Interviewer: How does a binder cover a surface where greasy side chains and exposed glycines lie close to serines and positive charges? That is the problem posed by this site on an anti-sigma factor antagonist from the Terrabacteria group.

The target sequence is MTAATTRRERDADRPGSATAATGDRTMEIVIEPQNDGTAVVSLDGRLDFVTAGAVRQRIVETIKDGHEKLVVDLVSVPFIDSSGLGALIGGLKAARSAGGDLRIARVPEQTKVVLALTTLDRVFTAYPSVDDAMTGYAS

The starting 86-residue minibinder is MSKKEKKKYLKKEMKKLQIFQSQFIKDIKEFLEEIDEEEEEEEDGDSEELKLMKKALKRLLKEDNENFKKEIKKLKKQIKKLEEEE

Computed backbone of the complex, before any changes:
């Protein structure tokens, strides 16, 4: 595990020094609100038993801030387990309860396999790009 | 970190896991209830998808609960070792 990898994974831009302890140490979460009640949730790191709680909390907070139409970008999530899937399900439930939805985009191949093995690929609408998922909200 | 501080830290971590596990269980059970309600309203519709979803969610809940039990047991074992070293 290198400090450079940790620094890059948590830096959506370059605000501070290269401290490894900035934010939650195993997952970087960047929220990009859009117009019309949508937001892009970019995750960088493992979505597993250790990180799932923080991810779920951040998604729920984003919905409460008025962004109930979500796209979760998974391109930088190399691993997901059952707890990570639970965080996405919790986020989906919260989004639907607020009148929106939670879509996933840029799903890595191993995550696609996990979704298929658990039959959750029928629960989540997956898109090849964030832009595709955002356009679907506009239609 | 002293043995007492390590023990306190491990107990705090165990509480965090219990809180997240409670949230996970609640989310999955609420989703299952929504699927059950939809199934009752559309008894002969396209219910095979709903049955598969329920099966997947129940499996997810079972697997997560097994991971939770393993992690709690691991933390309790670490705490017990610290108590025995005093």
């Amino acid at each position: 595990m290198t400090a450079a990898t940790t620094r890059r994974e948590r830096d959506a831009d370059r605000p501070g020094s290269a401290t490894a302890a900035t934010g939650d140490r195993t997952m970087e979460i960047v929220i990009e609100p859009q117009n019309d009640g949508t937001a892009v949730v970019s995750l960088d790191g493992r979505l597993d038993f250790v990180t799932a709680g923080a991810v779920r909390q951040r998604i729920v907070e984003t919905i409460k801030d008025g962004h109930e139409k979500l796209v979760v970008d998974l391109v930088s999530v190399p691993f997901i387990d059952s707890s990570g899937l639970g965080a996405l399900i919790g986020g989906l439930k919260a989004a639907r309860s607020a009148g929106g939805d939670l879509r996933i985009a840029r799903v890595p191949e191993q995550t696609k396999v996990v979704l298929a093995l658990t039959t959750l690929d029928r629960v989540f609408t997956a898109y090849p790009s964030v832009d595709d998922a955002m356009t679907g909200y506009a239609s | 970190m002293s043995k007492k501080e390590k023990k306190k830290y491990l107990k705090k971590e165990m509480k965090k896991l219990q809180i997240f596990q409670s949230q996970f269980i609640k989310d999955i059970k609420e989703f299952l209830e929504e699927i059950d309600e939809e199934e009752e309203e559309e008894e002969d519709g396209d219910s095979e998808e709903l049955k598969l979803m329920k099966k997947a969610l129940k499996r997810l809940l079972k697997e997560d609960n097994e991971n939770f039990k393993k992690e709690i047991k691991k933390l309790k074992k670490q705490i017990k070792k610290l108590e025995e070293e005093e």

Designer: It lays two helices against the site. The structures and outcomes we discuss all come from computation, and none reflects a measured affinity. Each variant is compared with the incumbent, the best design so far, and its swaps carry forward only if it takes over.

Interviewer: Up, down or flat: what does F20Q/L60N in the binder do to predicted binding?

Designer: Flat. On the first helix, Q20 keeps the target's G53 but loses A52. On the second, N60 keeps the target's S82 but loses L85. New contacts, including a hydrogen bond from binder D64 to target S82, may offset the lost hydrophobic packing.

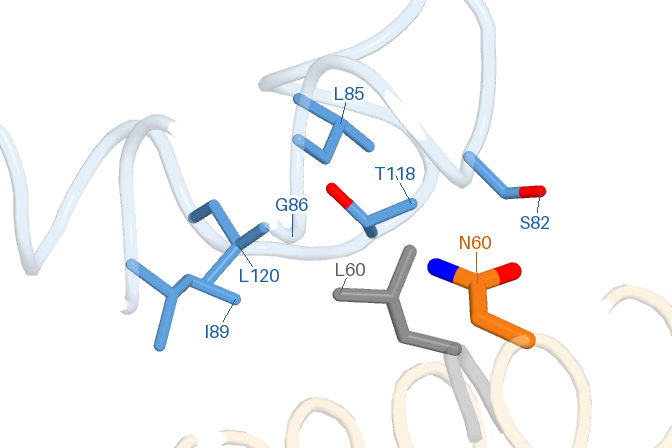
L60N beside target S82, L85 and I89, with the old side chain gray, the new one orange and target residues blue. Each close-up shows one of several predicted models, with close polar atoms joined by dashes; only those that persist from model to model count as bonds in the text.

Interviewer: With F20I/E30Q, would the complex be more or less stable?

Designer: Less stable, as modelled, with no reliable pose. In the incumbent, F20 covers the target's A52 and G53, and E30 lies against its K93. Branched isoleucine may fit that shallow surface poorly, or the lost negative charge may matter.

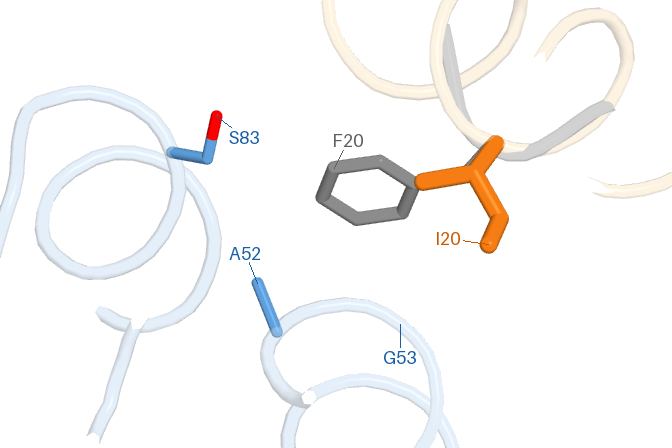
F20I laid onto the earlier pose, near target A52, G53 and S83.

Interviewer: How would L60T/F68L fare against the incumbent?

Designer: Likely worse, and its placement is uncertain. Binder L60 normally packs against target S82 and L85, while F68 only grazes target F49. Both side chains shrink, but asparagine was tolerated at 60, so size alone is an unconvincing explanation.

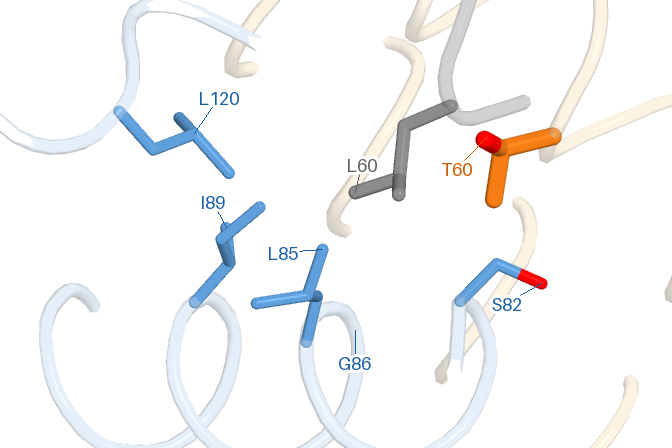
L60T near target S82, L85 and I89.

Interviewer: Is it a worse binder after A56L?

Designer: Yes, it is predicted to bind worse, with no dependable pose. The binder's small A56 sits against target T118. This swap comes alone, so leucine is responsible, perhaps because its branched bulk fits awkwardly there.

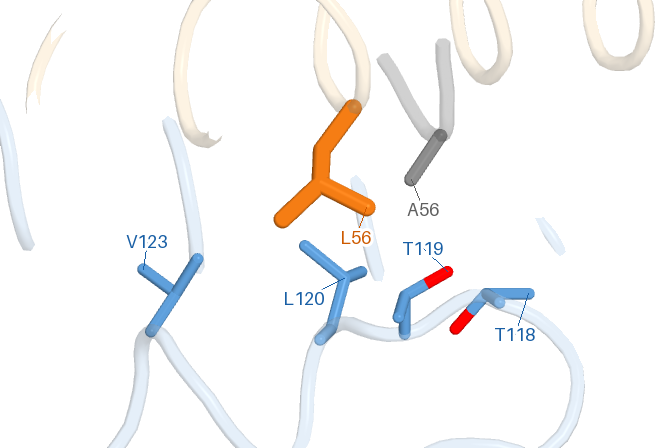
A56L near target T118, T119 and V123.

Interviewer: Hypothetically, would I28Y/D64Y weaken the binder's grip on the target or strengthen it?

Designer: Neither, by prediction. Binder position 28 gives up its packing on target I89. Y64 trades a hydrogen bond to target S83 for packing against S83 and F49, so a loss and a gain may cancel.

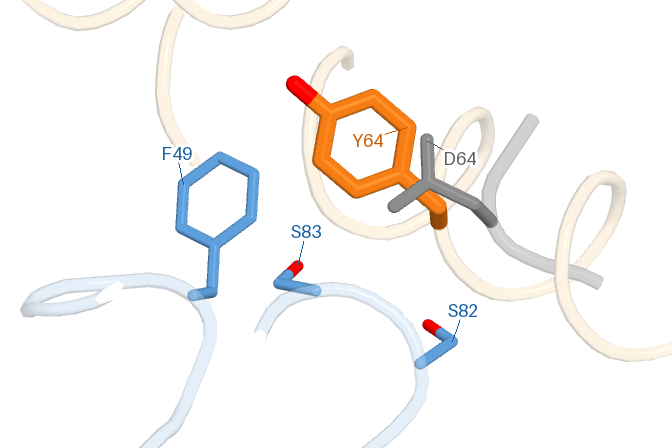
D64Y beside target F49, S82 and S83.

Interviewer: Which way does predicted binding move with E30P/L57F?

Designer: Down, and no clear pose emerges. Proline removes the acid beside target K93 and lacks the backbone hydrogen that a helix needs. Phenylalanine adds bulk where binder L57 just brushes target I89 and L120. Either could be at fault.

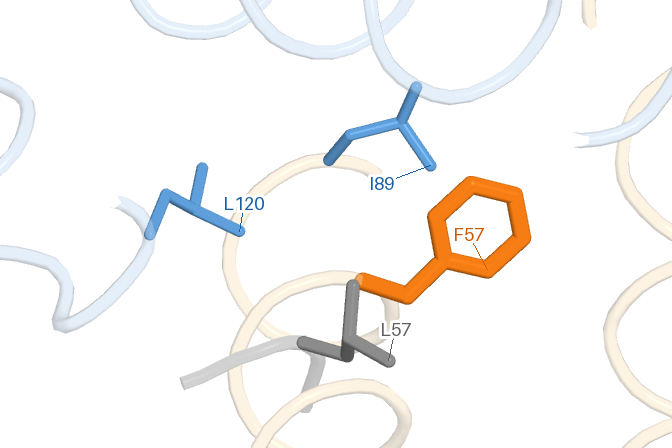
L57F near target I89 and L120.

Interviewer: Would E30T/A56R leave the complex more or less stable?

Designer: About equally stable in the model, though the pose differs. T30 has no steady hold on target K93. Binder R56 hydrogen-bonds to the backbone of target R122, where alanine lay against T118. So position 56 can take a long side chain, at least when the binder repositions.

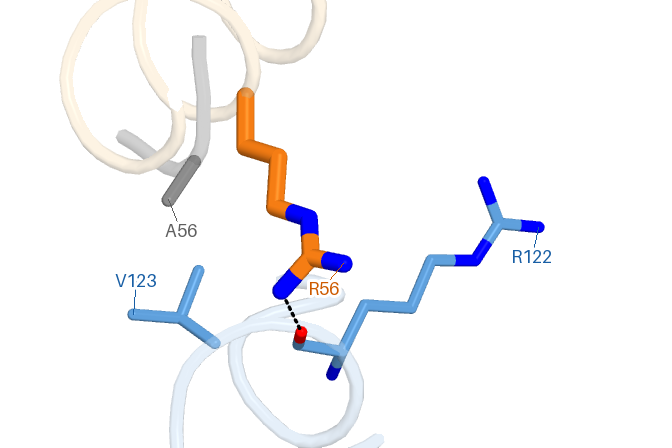
A56R near target R122 and V123, with the old binder laid onto the new pose.

Interviewer: How would E30Q/E71D compare with the incumbent?

Designer: Likely worse, with no trustworthy pose. The swaps neutralize the binder residue beside target K93 and shorten the one against target F49. E30Q has now appeared in two setbacks, but never alone, and the threonine variant suggests that charge at 30 is dispensable.

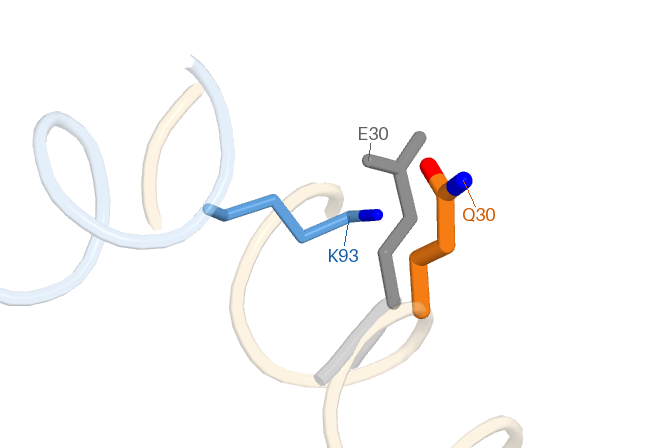
E30Q laid onto the earlier pose, beside target K93.

Interviewer: Does F24E make it a worse binder?

Designer: No, it is predicted to bind better, and it becomes the incumbent. Binder F24 rested on target G86. Glutamate keeps that packing and adds a hydrogen bond to the glycine's backbone, which has no side chain to shield it. Binder F20 also reaches target R56, and binder F31 reaches target L92 and R96. Removing the ring may let the helix settle more closely.

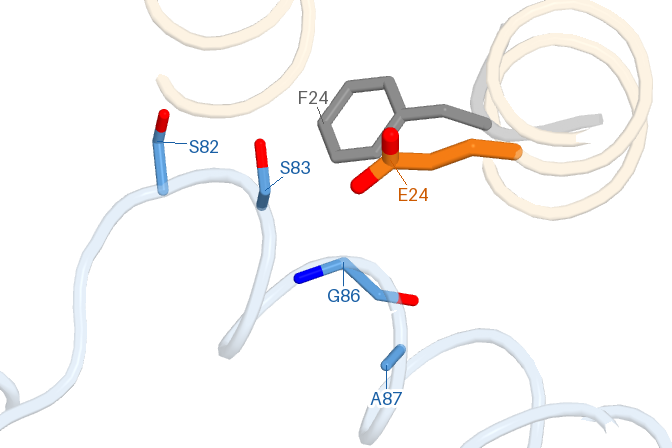
F24E near target S83, G86 and A87.

Interviewer: Would L17N/E49D help or hurt?

Designer: Neither, the predictions say. Binder N17 still packs on target F49, and binder D49 preserves the salt bridge to target R122. The second helix gains hydrogen bonds to target D81 and S82, while binder E24 loses its own, which looks like an even trade.

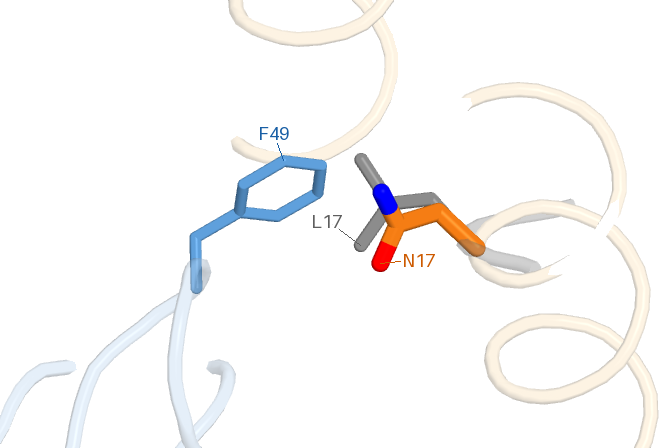
L17N beside target F49.

Interviewer: Up, down or flat for I28M/E34S?

Designer: Far down in the prediction, with no convincing pose. In the incumbent, binder I28 and E34 make only glancing contact with target I89 and K93, respectively. Those contacts don't explain so large a drop.

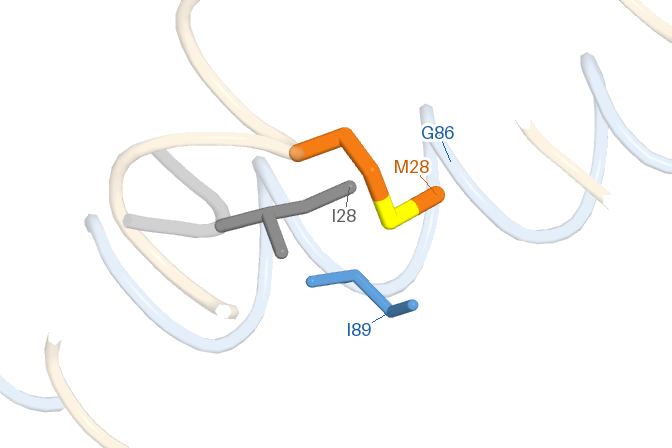
I28M near target G86 and I89.

Interviewer: Is the complex more or less stable with M53E?

Designer: About equally stable, as computed. Glutamate packs on target V123 as methionine did, presumably through its carbon stem, and its charge may be tolerated because target R122 is nearby. Binder L52 gains contact with that arginine, while binder E24 loses its hydrogen bond.

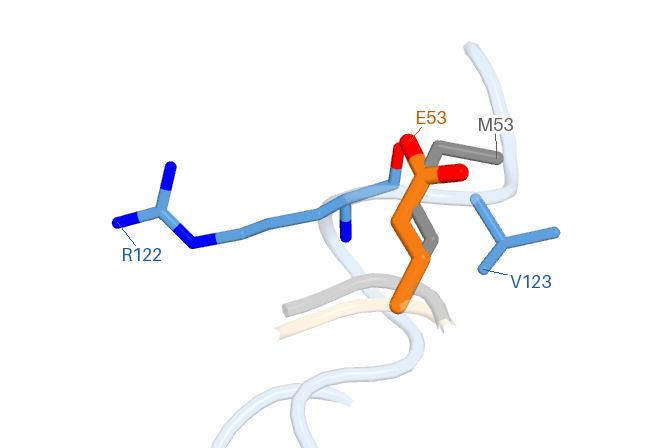
M53E beside target R122 and V123.

Interviewer: How would Y9A/L60F fare?

Designer: Likely far better, and it takes over as incumbent. Binder L60 touched target S82, L85 and L120. Phenylalanine keeps those and extends to G86 and I89, plausibly filling a hydrophobic hollow more completely. Binder Y9 only skimmed target D24 and alanine has no steady contact, so the ring at 60 is the likelier cause, though it isn't isolated. Binder E38 gains a salt bridge to target R96, while binder E49 loses its bridge to target R122 and E24's hydrogen bond disappears.

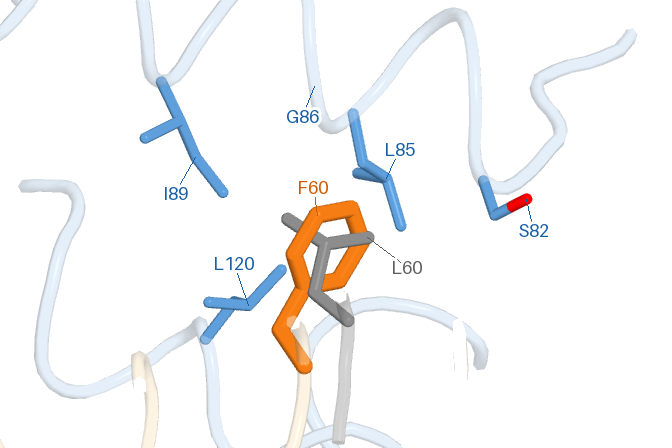
L60F among target S82, L85, G86, I89 and L120.

Interviewer: Is the binder worse after D27Y/F31Q?

Designer: Yes, predicted binding is worse, and the pose shifts. Y27 still touches target R56 but cannot form aspartate's salt bridge, and it leaves G90. Q31 keeps target K93 but loses I89, L92 and R96. Binder E24 now pairs with target R56, apparently without making up for the lost charge pairing and packing.

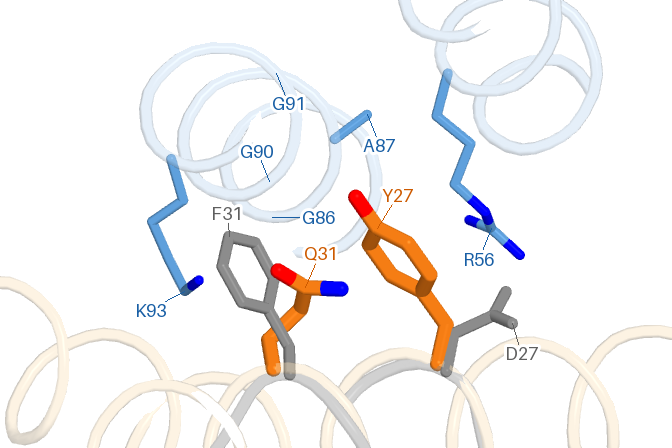
F31Q and D27Y near target R56, G90 and K93, with the old binder laid onto the new pose.

Interviewer: Would E34D loosen or tighten the hold on the target?

Designer: Neither, as modelled. In this incumbent, binder E34 forms a salt bridge with target K93 and a hydrogen bond with S97. The shorter aspartate scarcely reaches either, which suggests those bonds contribute little, perhaps because water competes for them.

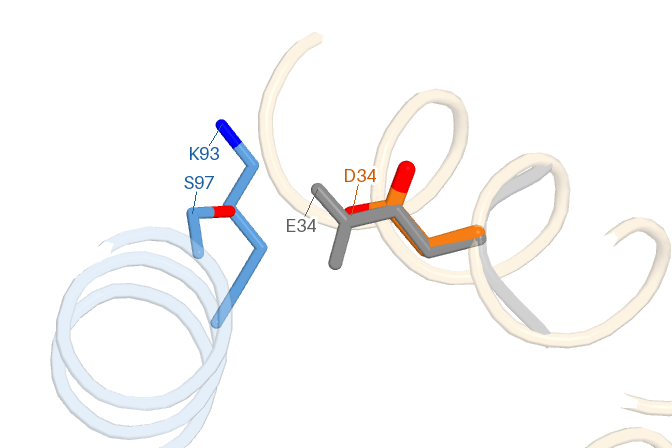
E34D near target K93 and S97, with the old binder laid onto the new pose.

Interviewer: And the direction for A56M/F60N?

Designer: Flat, by prediction. N60 keeps only target S82, giving up the ring's hydrophobic contacts, and binder position 56 moves from target T119 to T118. The pose shifts, bringing binder I28 onto target I89 and binder F31 onto target V123. That may compensate, but it cautions against calling F60 indispensable.

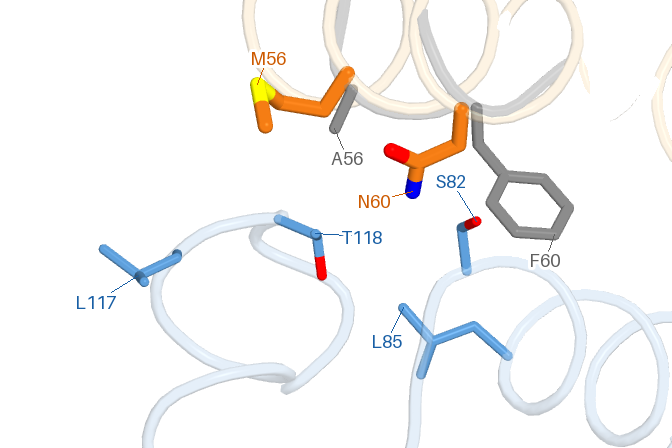
F60N and A56M near target S82, L85 and T118, with the old binder laid onto the new pose.

Interviewer: Would F31L/E34M give a more or less stable complex?

Designer: More stable, as predicted, so this is the new incumbent. L31 keeps target L92 and K93 while releasing I89 and R96. M34 replaces polar bonds with packing against target K93, R96 and S97, and binder D27 gains a salt bridge to that lysine. Lysine and arginine have long carbon stems, which may suit methionine, though neither swap can claim the gain alone.

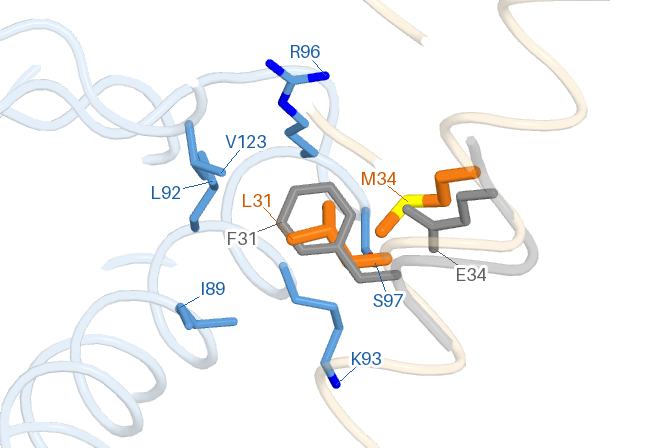
F31L and E34M near target L92, K93, R96 and S97.

Interviewer: How would I28T/F68Y stand against the incumbent?

Designer: Likely far worse, with no credible pose. Binder I28 only brushes target I89, and F68 has no steady target contact, so the interface offers little explanation. Added hydroxyls might disturb packing between the binder's own helices.

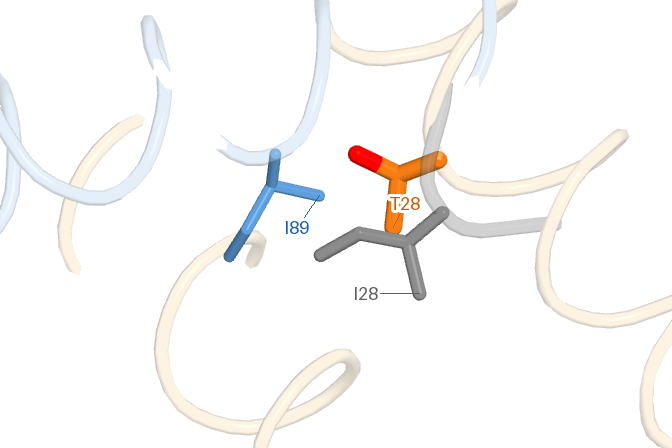
I28T near target I89.

Interviewer: Which design comes out best overall?

Designer: The one carrying Y9A/F24E/F31L/E34M/L60F. Its modelled interface is confident, and it is predicted to bind far better than the start.

Its sequence is MSKKEKKKALKKEMKKLQIFQSQEIKDIKELLEMIDEEEEEEEDGDSEELKLMKKALKRFLKEDNENFKKEIKKLKKQIKKLEEEE

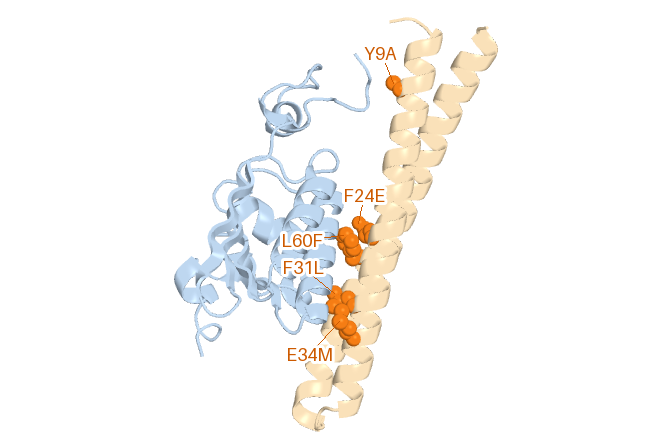
The final complex, with the target pale blue, the binder pale orange and side chains that differ from the start as orange spheres.

Interviewer: So what does this target want from a binder?

Designer: The predictions favor hydrophobic packing with acids placed beside the target's positive charges. On the binder's second helix, that means phenylalanine at 60 against target L85, G86, I89 and L120, although asparagine variants hold level. On the first, it means leucine at 31 and methionine at 34 along target L92, K93 and R96, with aspartate at 27 bridging target R56 and K93. Glutamate is favored over phenylalanine at 24, facing target G86, even though its hydrogen bond doesn't persist. Binder F20 covers target F49 and A52, while positions 17, 49 and 53 accept some polar substitutes.

The predictions argue against leucine at binder position 56, and against giving up the acid at 27 together with the hydrophobic residue at 31. Proline within a helix is a risk, and I28 deserves caution: tyrosine is tolerated in one pairing, but both of the steepest predicted drops include a swap there.